# Fitting a minibinder to TodR, substitution by substitution

A single tyrosine stands out among the leucines and polar residues of a largely helical site on TodR, a protein from the Pseudomonas putida group. A 68-residue minibinder was modelled against this site.

TodR sequence: MSMKTSDLNMLVALNALIEERSVTGATRRLHLSSPVMSRPLARLRETLDDPILVRAYRSMVPTPKALQMQEQVRGIVELAEGYFAQRQGFDLDRLSRTFK

Starting binder: SEERIERILRRFVRLFFEAQRKGGLRGFAEENGIPYDPDDPDEVQTVNQRMNQSLKETARREVEAEEQ

The two are predicted to dock like this:
Amino acid sequence: MSMKTSDLNMLVALNALIEERSVTGATRRLHLSSPVMSRPLARLRETLDDPILVRAYRSMVPTPKALQMQEQVRGIVELAEGYFAQRQGFDLDRLSRTFK
Amino acid sequence: SEERIERILRRFVRLFFEAQRKGGLRGFAEENGIPYDPDDPDEVQTVNQRMNQSLKETARREVEAEEQ
Repeated sequence: MSMKTSDLNMLVALNALIEERSVTGATRRLHLSSPVMSRPLARLRETLDDPILVRAYRSMVPTPKALQMQEQVRGIVELAEGYFAQRQGFDLDRLSRTFK
Repeated sequence: SEERIERILRRFVRLFFEAQRKGGLRGFAEENGIPYDPDDPDEVQTVNQRMNQSLKETARREVEAEEQ
């Protein structure tokens, strides 16, 4: 299995989990079923050695590590989305300028 | 080339995950002698920006070295 494709998919899932603060919400956003999201979450927890989301009374909350990663993760996802939308002429400097 | 840019992007993602296993922002700050208090948003932002720059540059260099 190619780790390159798996890593990018994991990053997209990570971004959705942090932003939605909900496995169900992230699953809906990515158009997946809840059982399908459990495998990426389990891999993310193992890869990052962190729970990412934990239950706090009535809700799920991001861990401190997840919150610290949030800006980085969103920026990388936006950079990747810009690249794949163009499919050509992609430049890291130009993309950095786009994200400011 | 477009193929090189994609390789750089994919390398950057891989390096990001590897860095998180090695302590993330705190690990990077310790290695580079940068102040880091996770409750200080200015310090977190500074380390975040510096780490991103470092990972992007490393990804570019590694891909370019493979093309040599």

All structures and binding effects here were computed, and none was measured. The binder's first helix ran from that tyrosine, TodR's Y83, past A80, I76 and L11 to L48, while its second and third helices lay near TodR's Q68 and Q72. Each mutant was made from, and compared with, the best design so far, called the working design. Substitutions always refer to the binder, and the residues they touch belong to TodR.

## 1. F17S+N52M

The binder's F17 sat among TodR's D7, M10, L11, L44, T47 and L48, while N52 grazed Q72. Predicted binding was greatly reduced, and no reliable complex emerged. Serine probably left the hydrophobic pocket empty, although this pair did not isolate it.

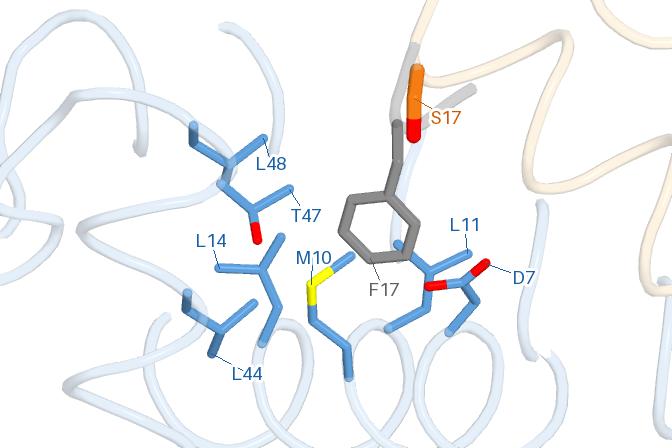
F17S near TodR's M10, L11, L44 and L48, with the old side chain gray, the new one orange and target residues blue. In every panel, a dashed line is a polar contact in that particular model; only those that persist from model to model count as bonds in the text.

## 2. I5Q+L25H

I5 rested on TodR's Y83, and L25 brushed Q68 and Q72. The modelled interaction got stronger, and both substitutions were carried forward. Q5 kept the tyrosine contact, H25 settled against Q68, and the binder's N52 replaced N48 against Q72. Histidine may suit these polar surroundings better than leucine, but either substitution could have been responsible.

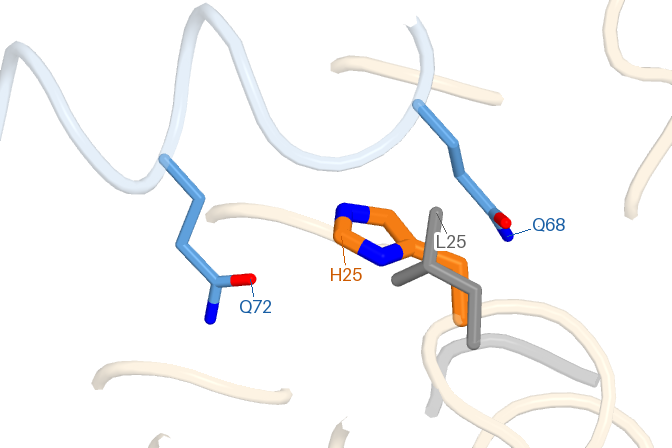
L25H beside TodR's Q68 and Q72.

## 3. F12L+N48K

F12 lay against TodR's I76, and N48 now hydrogen-bonded to E71. Predicted binding was essentially unchanged, so neither substitution was kept. Leucine still reached I76 and lysine formed a salt bridge with E71, but hydrogen bonds lost at the binder's Q20 and R21 may have offset any gain.

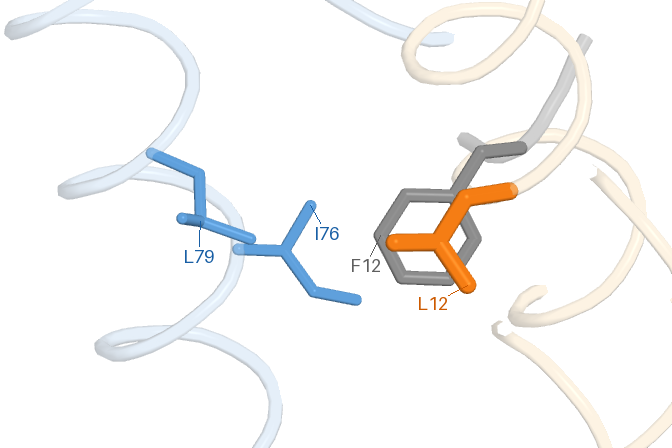
F12L beside TodR's I76 and L79.

## 4. N52M

N52 leaned on TodR's Q72 and hydrogen-bonded to it. This substitution improved predicted binding and joined the working design. Methionine touched both Q72 and I76, so extra nonpolar contact apparently outweighed the lost hydrogen bonding. Its success here also points to F17S as the trouble in mutant 1.

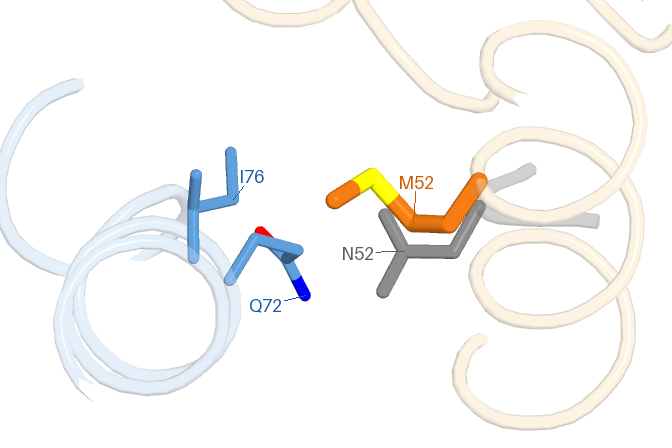
N52M beside TodR's Q72 and I76.

## 5. R10F

The binder's R10 lay across TodR's L8. The modelled interaction stayed about level, and arginine remained. Phenylalanine touched K4 as well as L8, but the binder's V13 lost L8, suggesting that contact was merely redistributed.

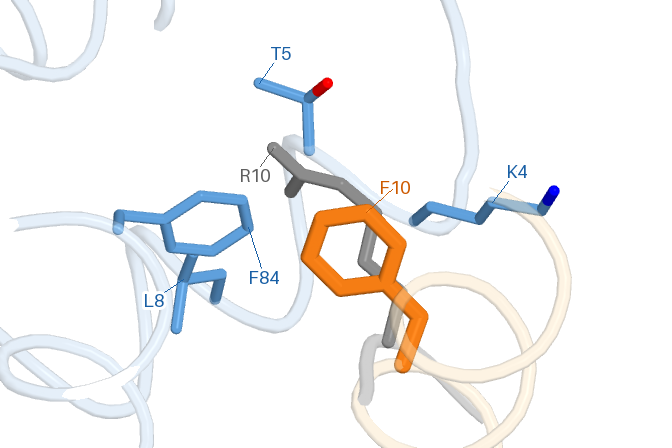
R10F near TodR's K4, T5, L8 and F84.

## 6. L9I

L9 nestled against TodR's A80 and F84. With isoleucine, predicted binding was much the same, and leucine stayed. I9 kept A80 and traded F84 for Y83, so either branched hydrophobic shape seemed to serve.

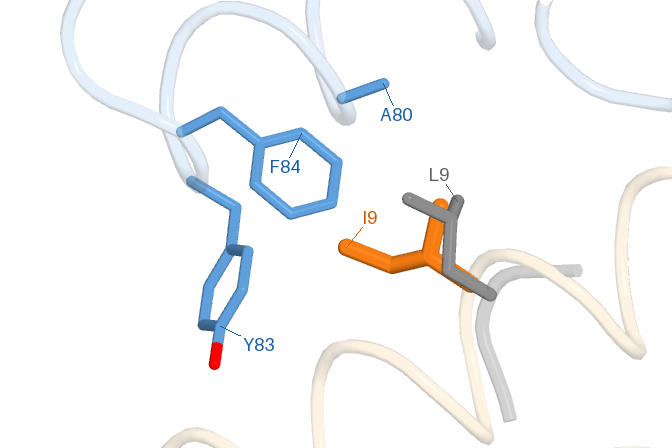
L9I near TodR's A80, Y83 and F84.

## 7. V13Y

V13 fitted against TodR's D7, L8 and L11. The modelled interaction got far weaker, leaving no trustworthy binding geometry. Tyrosine was probably too large for a space that suited valine.

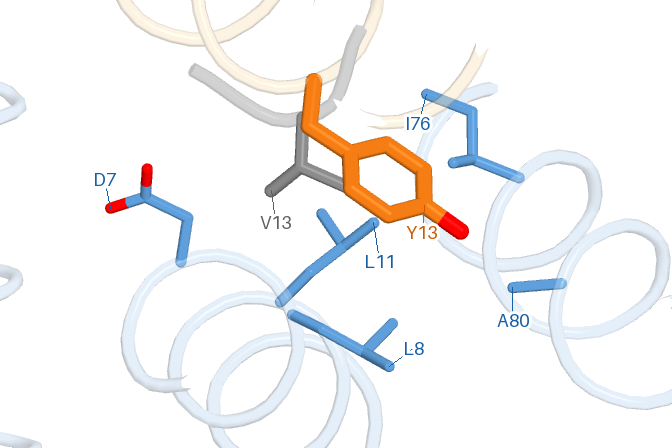
V13Y among TodR's D7, L8, L11, I76 and A80.

## 8. E2K+Q20M

E2 only skimmed TodR's R87, while Q20 touched M69 and made a backbone hydrogen bond with K65. Predicted binding fell sharply. K2 reached Y83 and R87, and M20 kept the old contacts and added L48, although the binder's Q5 left Y83. These contacts do not explain so large a loss.

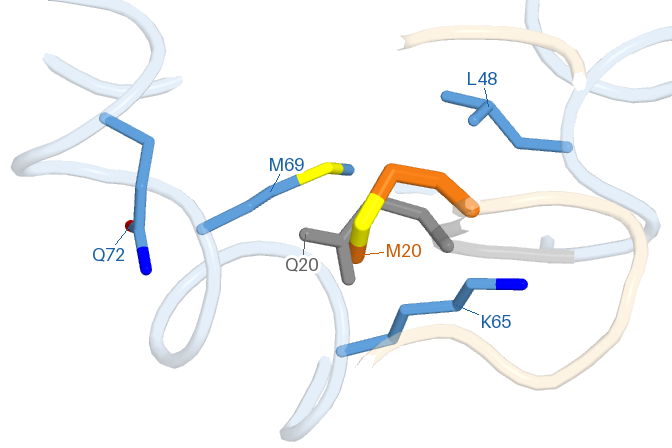
Q20M near TodR's L48, K65, M69 and Q72.

## 9. E2N+R14S

E2 and R14 had only glancing contact with TodR's R87 and D7, respectively. The pair left predicted binding about unchanged and was set aside. N2 made a backbone hydrogen bond with R87, and S14 hydrogen-bonded to D7. Perhaps cancelling these gains, the binder's R21 let go of the backbone of TodR's E46 and T47.

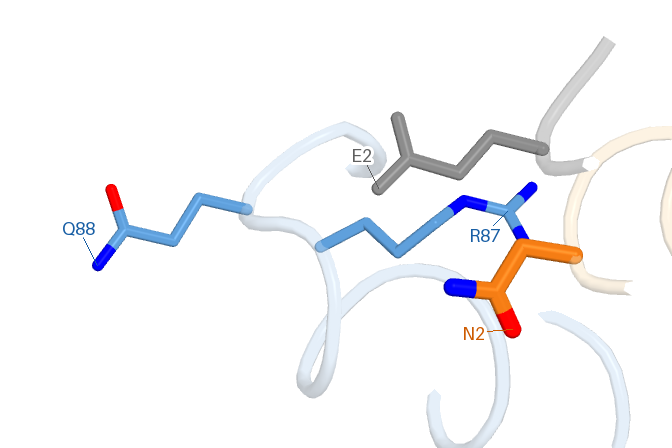
E2N beside TodR's R87 and Q88.

## 10. L9G

L9 still sat against TodR's A80 and F84. Glycine made the modelled interaction weaker. The binder moved, leaving G9 in faint contact with F90 and L92. Since isoleucine had been tolerated, the likely cause was lost hydrophobic bulk, perhaps compounded by glycine's tendency to loosen helices.

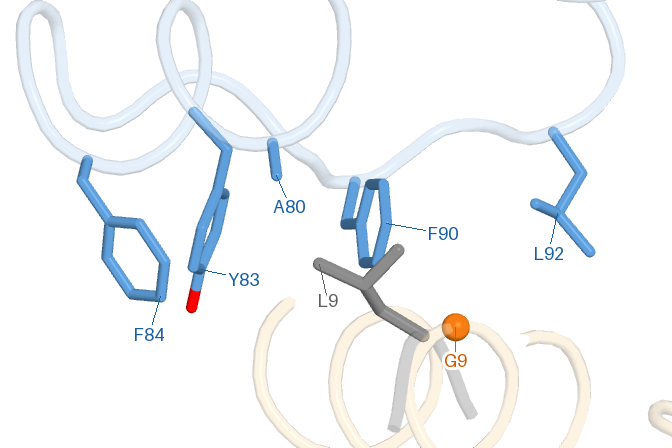
L9G near TodR's A80, Y83, F84, F90 and L92.

## 11. V13F+F17Y

V13 touched TodR's D7, L8 and L11, and F17 occupied the neighboring pocket of M10, L11, L44, T47 and L48. Predicted binding was severely reduced, with no dependable placement of the binder. As in mutant 7, a ring at position 13 may have been enough, so the effect of Y17's hydroxyl remained unknown.

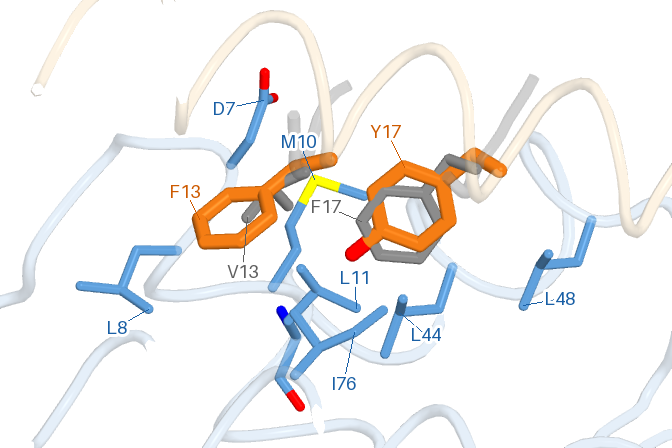
V13F+F17Y near TodR's L8, M10, L11, L44 and L48.

## 12. E2T+N48K

E2 lay at the fringe of TodR's R87, and N48 at the fringe of Q72. Together the substitutions strengthened the modelled interaction, and both entered the working design. T2 rested on R87 and made a backbone hydrogen bond with Y83. K48 lay along Q72 and hydrogen-bonded to Q68's backbone, a plausible use of lysine's reach, while the binder's Q20 regained its bond to Q72. Credit could not be divided, especially as N48K had brought no net gain in mutant 3.

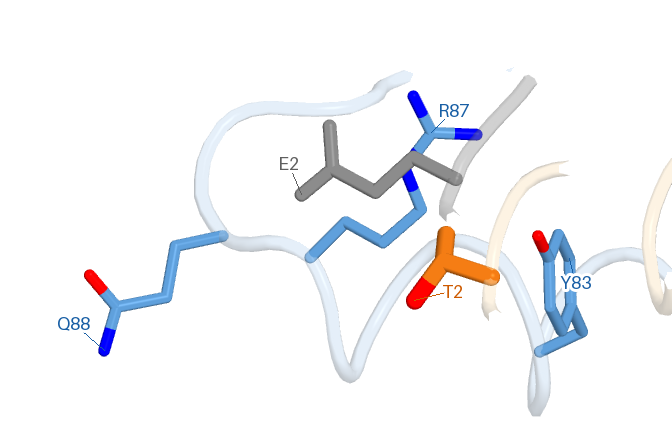
E2T near TodR's Y83, R87 and Q88.

## 13. H25P+K48S

H25 touched and hydrogen-bonded to TodR's Q68, while K48 spanned Q72 and Q68's backbone. Predicted binding was reduced. Proline kept contact with Q68 without the hydrogen bond, and serine scarcely reached Q72. Either loss may have weakened the hold on these glutamines.

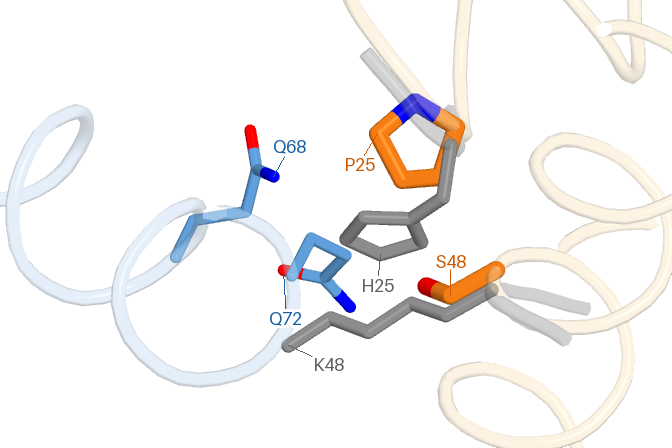
H25P+K48S beside TodR's Q68 and Q72.

## 14. F12M+K48R

F12 covered TodR's I76, and K48 engaged Q68 and Q72. A weaker modelled interaction resulted. M12 only brushed I76 and L79, while R48 lay against E71 and Q72 and gave up the bond to Q68's backbone. Either change could account for the decline.

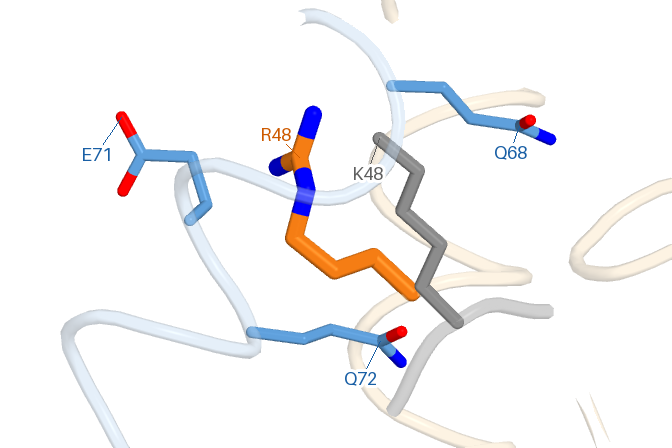
K48R near TodR's Q68, E71 and Q72.

## 15. F16W

F16 was surrounded by TodR's L11, M69, Q72, V73 and I76. Tryptophan reduced predicted binding. It kept those neighbors, reached TodR's L14 and hydrogen-bonded to Q72, yet the binder's K48 came away from Q72. The larger ring may have crowded a pocket that was already well filled.

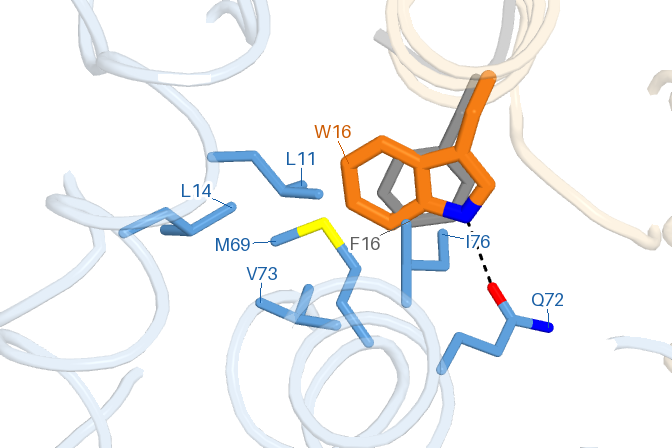
F16W among TodR's L11, L14, M69, Q72, V73 and I76.

## 16. Q5F+R14P

Q5 rested on TodR's Y83, and R14 now formed a salt bridge with D7. The modelled interaction was roughly unchanged, and the pair was not adopted. F5 added contact with L79, while P14 touched D7 without the salt bridge. Added nonpolar contact may have balanced that loss and proline's usual cost to a helix.

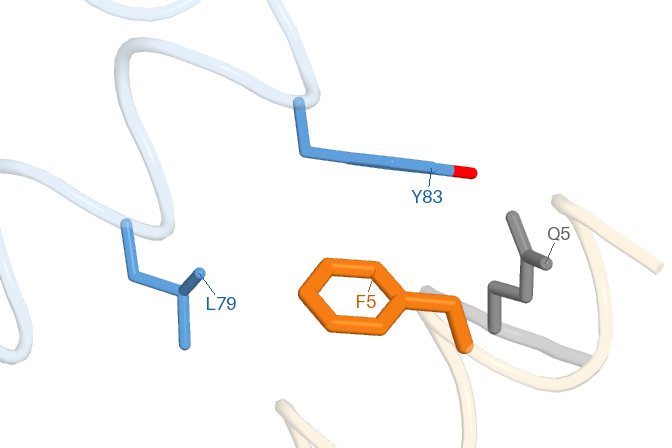
Q5F beside TodR's L79 and Y83.

## 17. F16M+Q20Y

F16 filled the pocket between TodR's L11 and I76, while Q20 engaged K65, M69 and Q72. Predicted binding dropped steeply. Of the old neighbors M16 retained only I76, and Y20 touched Q68 but lost the bond to Q72. The binder slid, with T2 and Q5 leaving TodR's Y83. An underfilled pocket, a bulky tyrosine or both may have dislodged it.

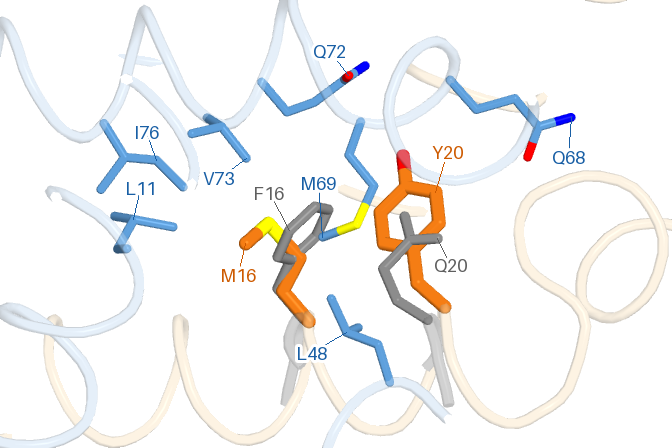
F16M+Q20Y near TodR's L11, M69, Q72 and I76.

## 18. F12L+K48R

F12 again started against TodR's I76, and K48 against Q72 and Q68's backbone. The modelled interaction got weaker. L12 held I76, and R48 formed a salt bridge with E71 but again lost Q68. Because F12L had appeared in a neutral pair and both K48R mutants declined, arginine was the likelier cause.

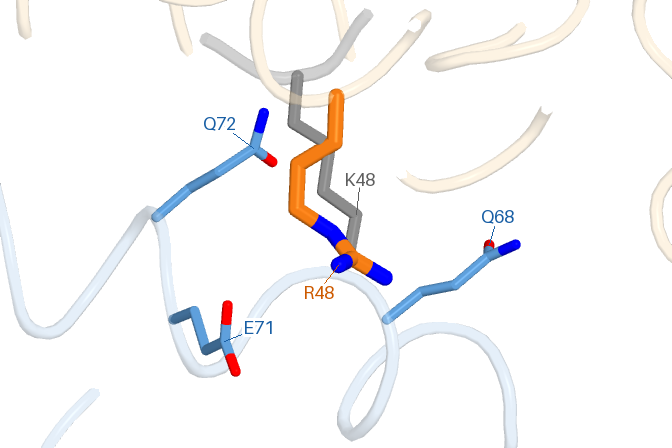
K48R with TodR's Q68, E71 and Q72.

## 19. Q45R

Q45, in the binder's third helix, made only marginal contact with TodR's E71. Predicted binding was reduced. Despite the nearby negative charge, arginine found no lasting partner. The binder's distant Q5 and E6 lost interactions with Y83, which the local contacts do not explain.

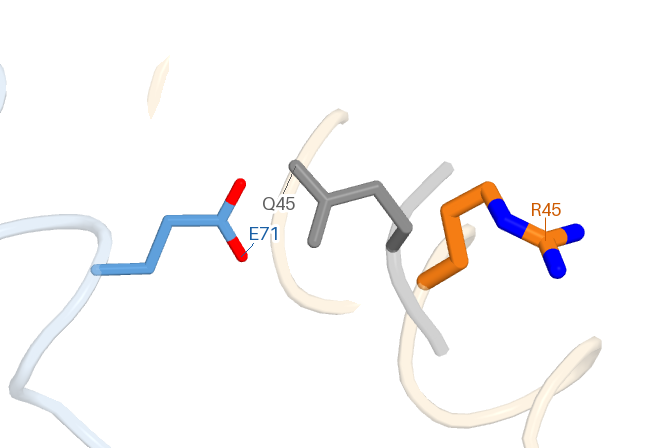
Q45R near TodR's E71.

## What TodR asks of a binder

The best design overall was mutant 12, carrying E2T+I5Q+L25H+N48K+N52M. Its predicted binding was greatly improved over the start, and its interface was modelled with confidence.

Final binder: STERQERILRRFVRLFFEAQRKGGHRGFAEENGIPYDPDDPDEVQTVKQRMMQSLKETARREVEAEEQ

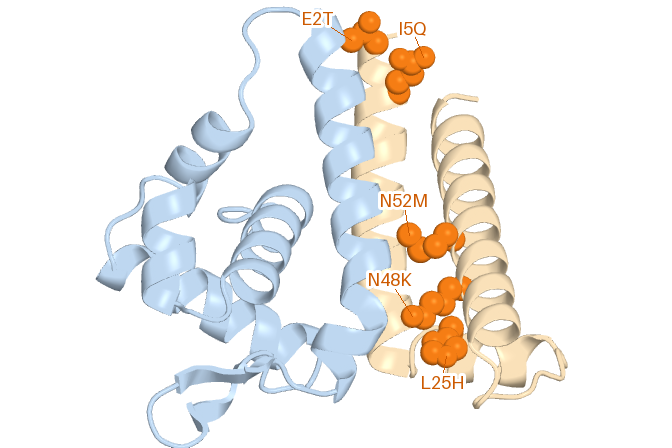
The final complex, with TodR pale blue, the binder pale orange and side chains that differ from the start as orange spheres.

The predictions favored a well-fitted hydrophobic face on the binder's first helix. That meant leucine or isoleucine at 9 against TodR's A80, compact valine at 13 against L8 and L11, and phenylalanines at 16 and 17 in the pockets on either side of L11. They disfavored glycine at 9, aromatic rings at 13, tryptophan at 16 and probably serine at 17. Binder positions 5, 10 and 14 appeared more tolerant.

Around that core, the predictions favored methionine at binder position 52, reaching TodR's I76. With evidence only from paired substitutions, they also favored T2 near TodR's Y83 and R87, and Q20, H25 and K48 around TodR's Q68 and Q72. Arginine at binder position 45, and probably at 48, was best avoided, and salt bridges to TodR's E71 never came with improved predicted binding.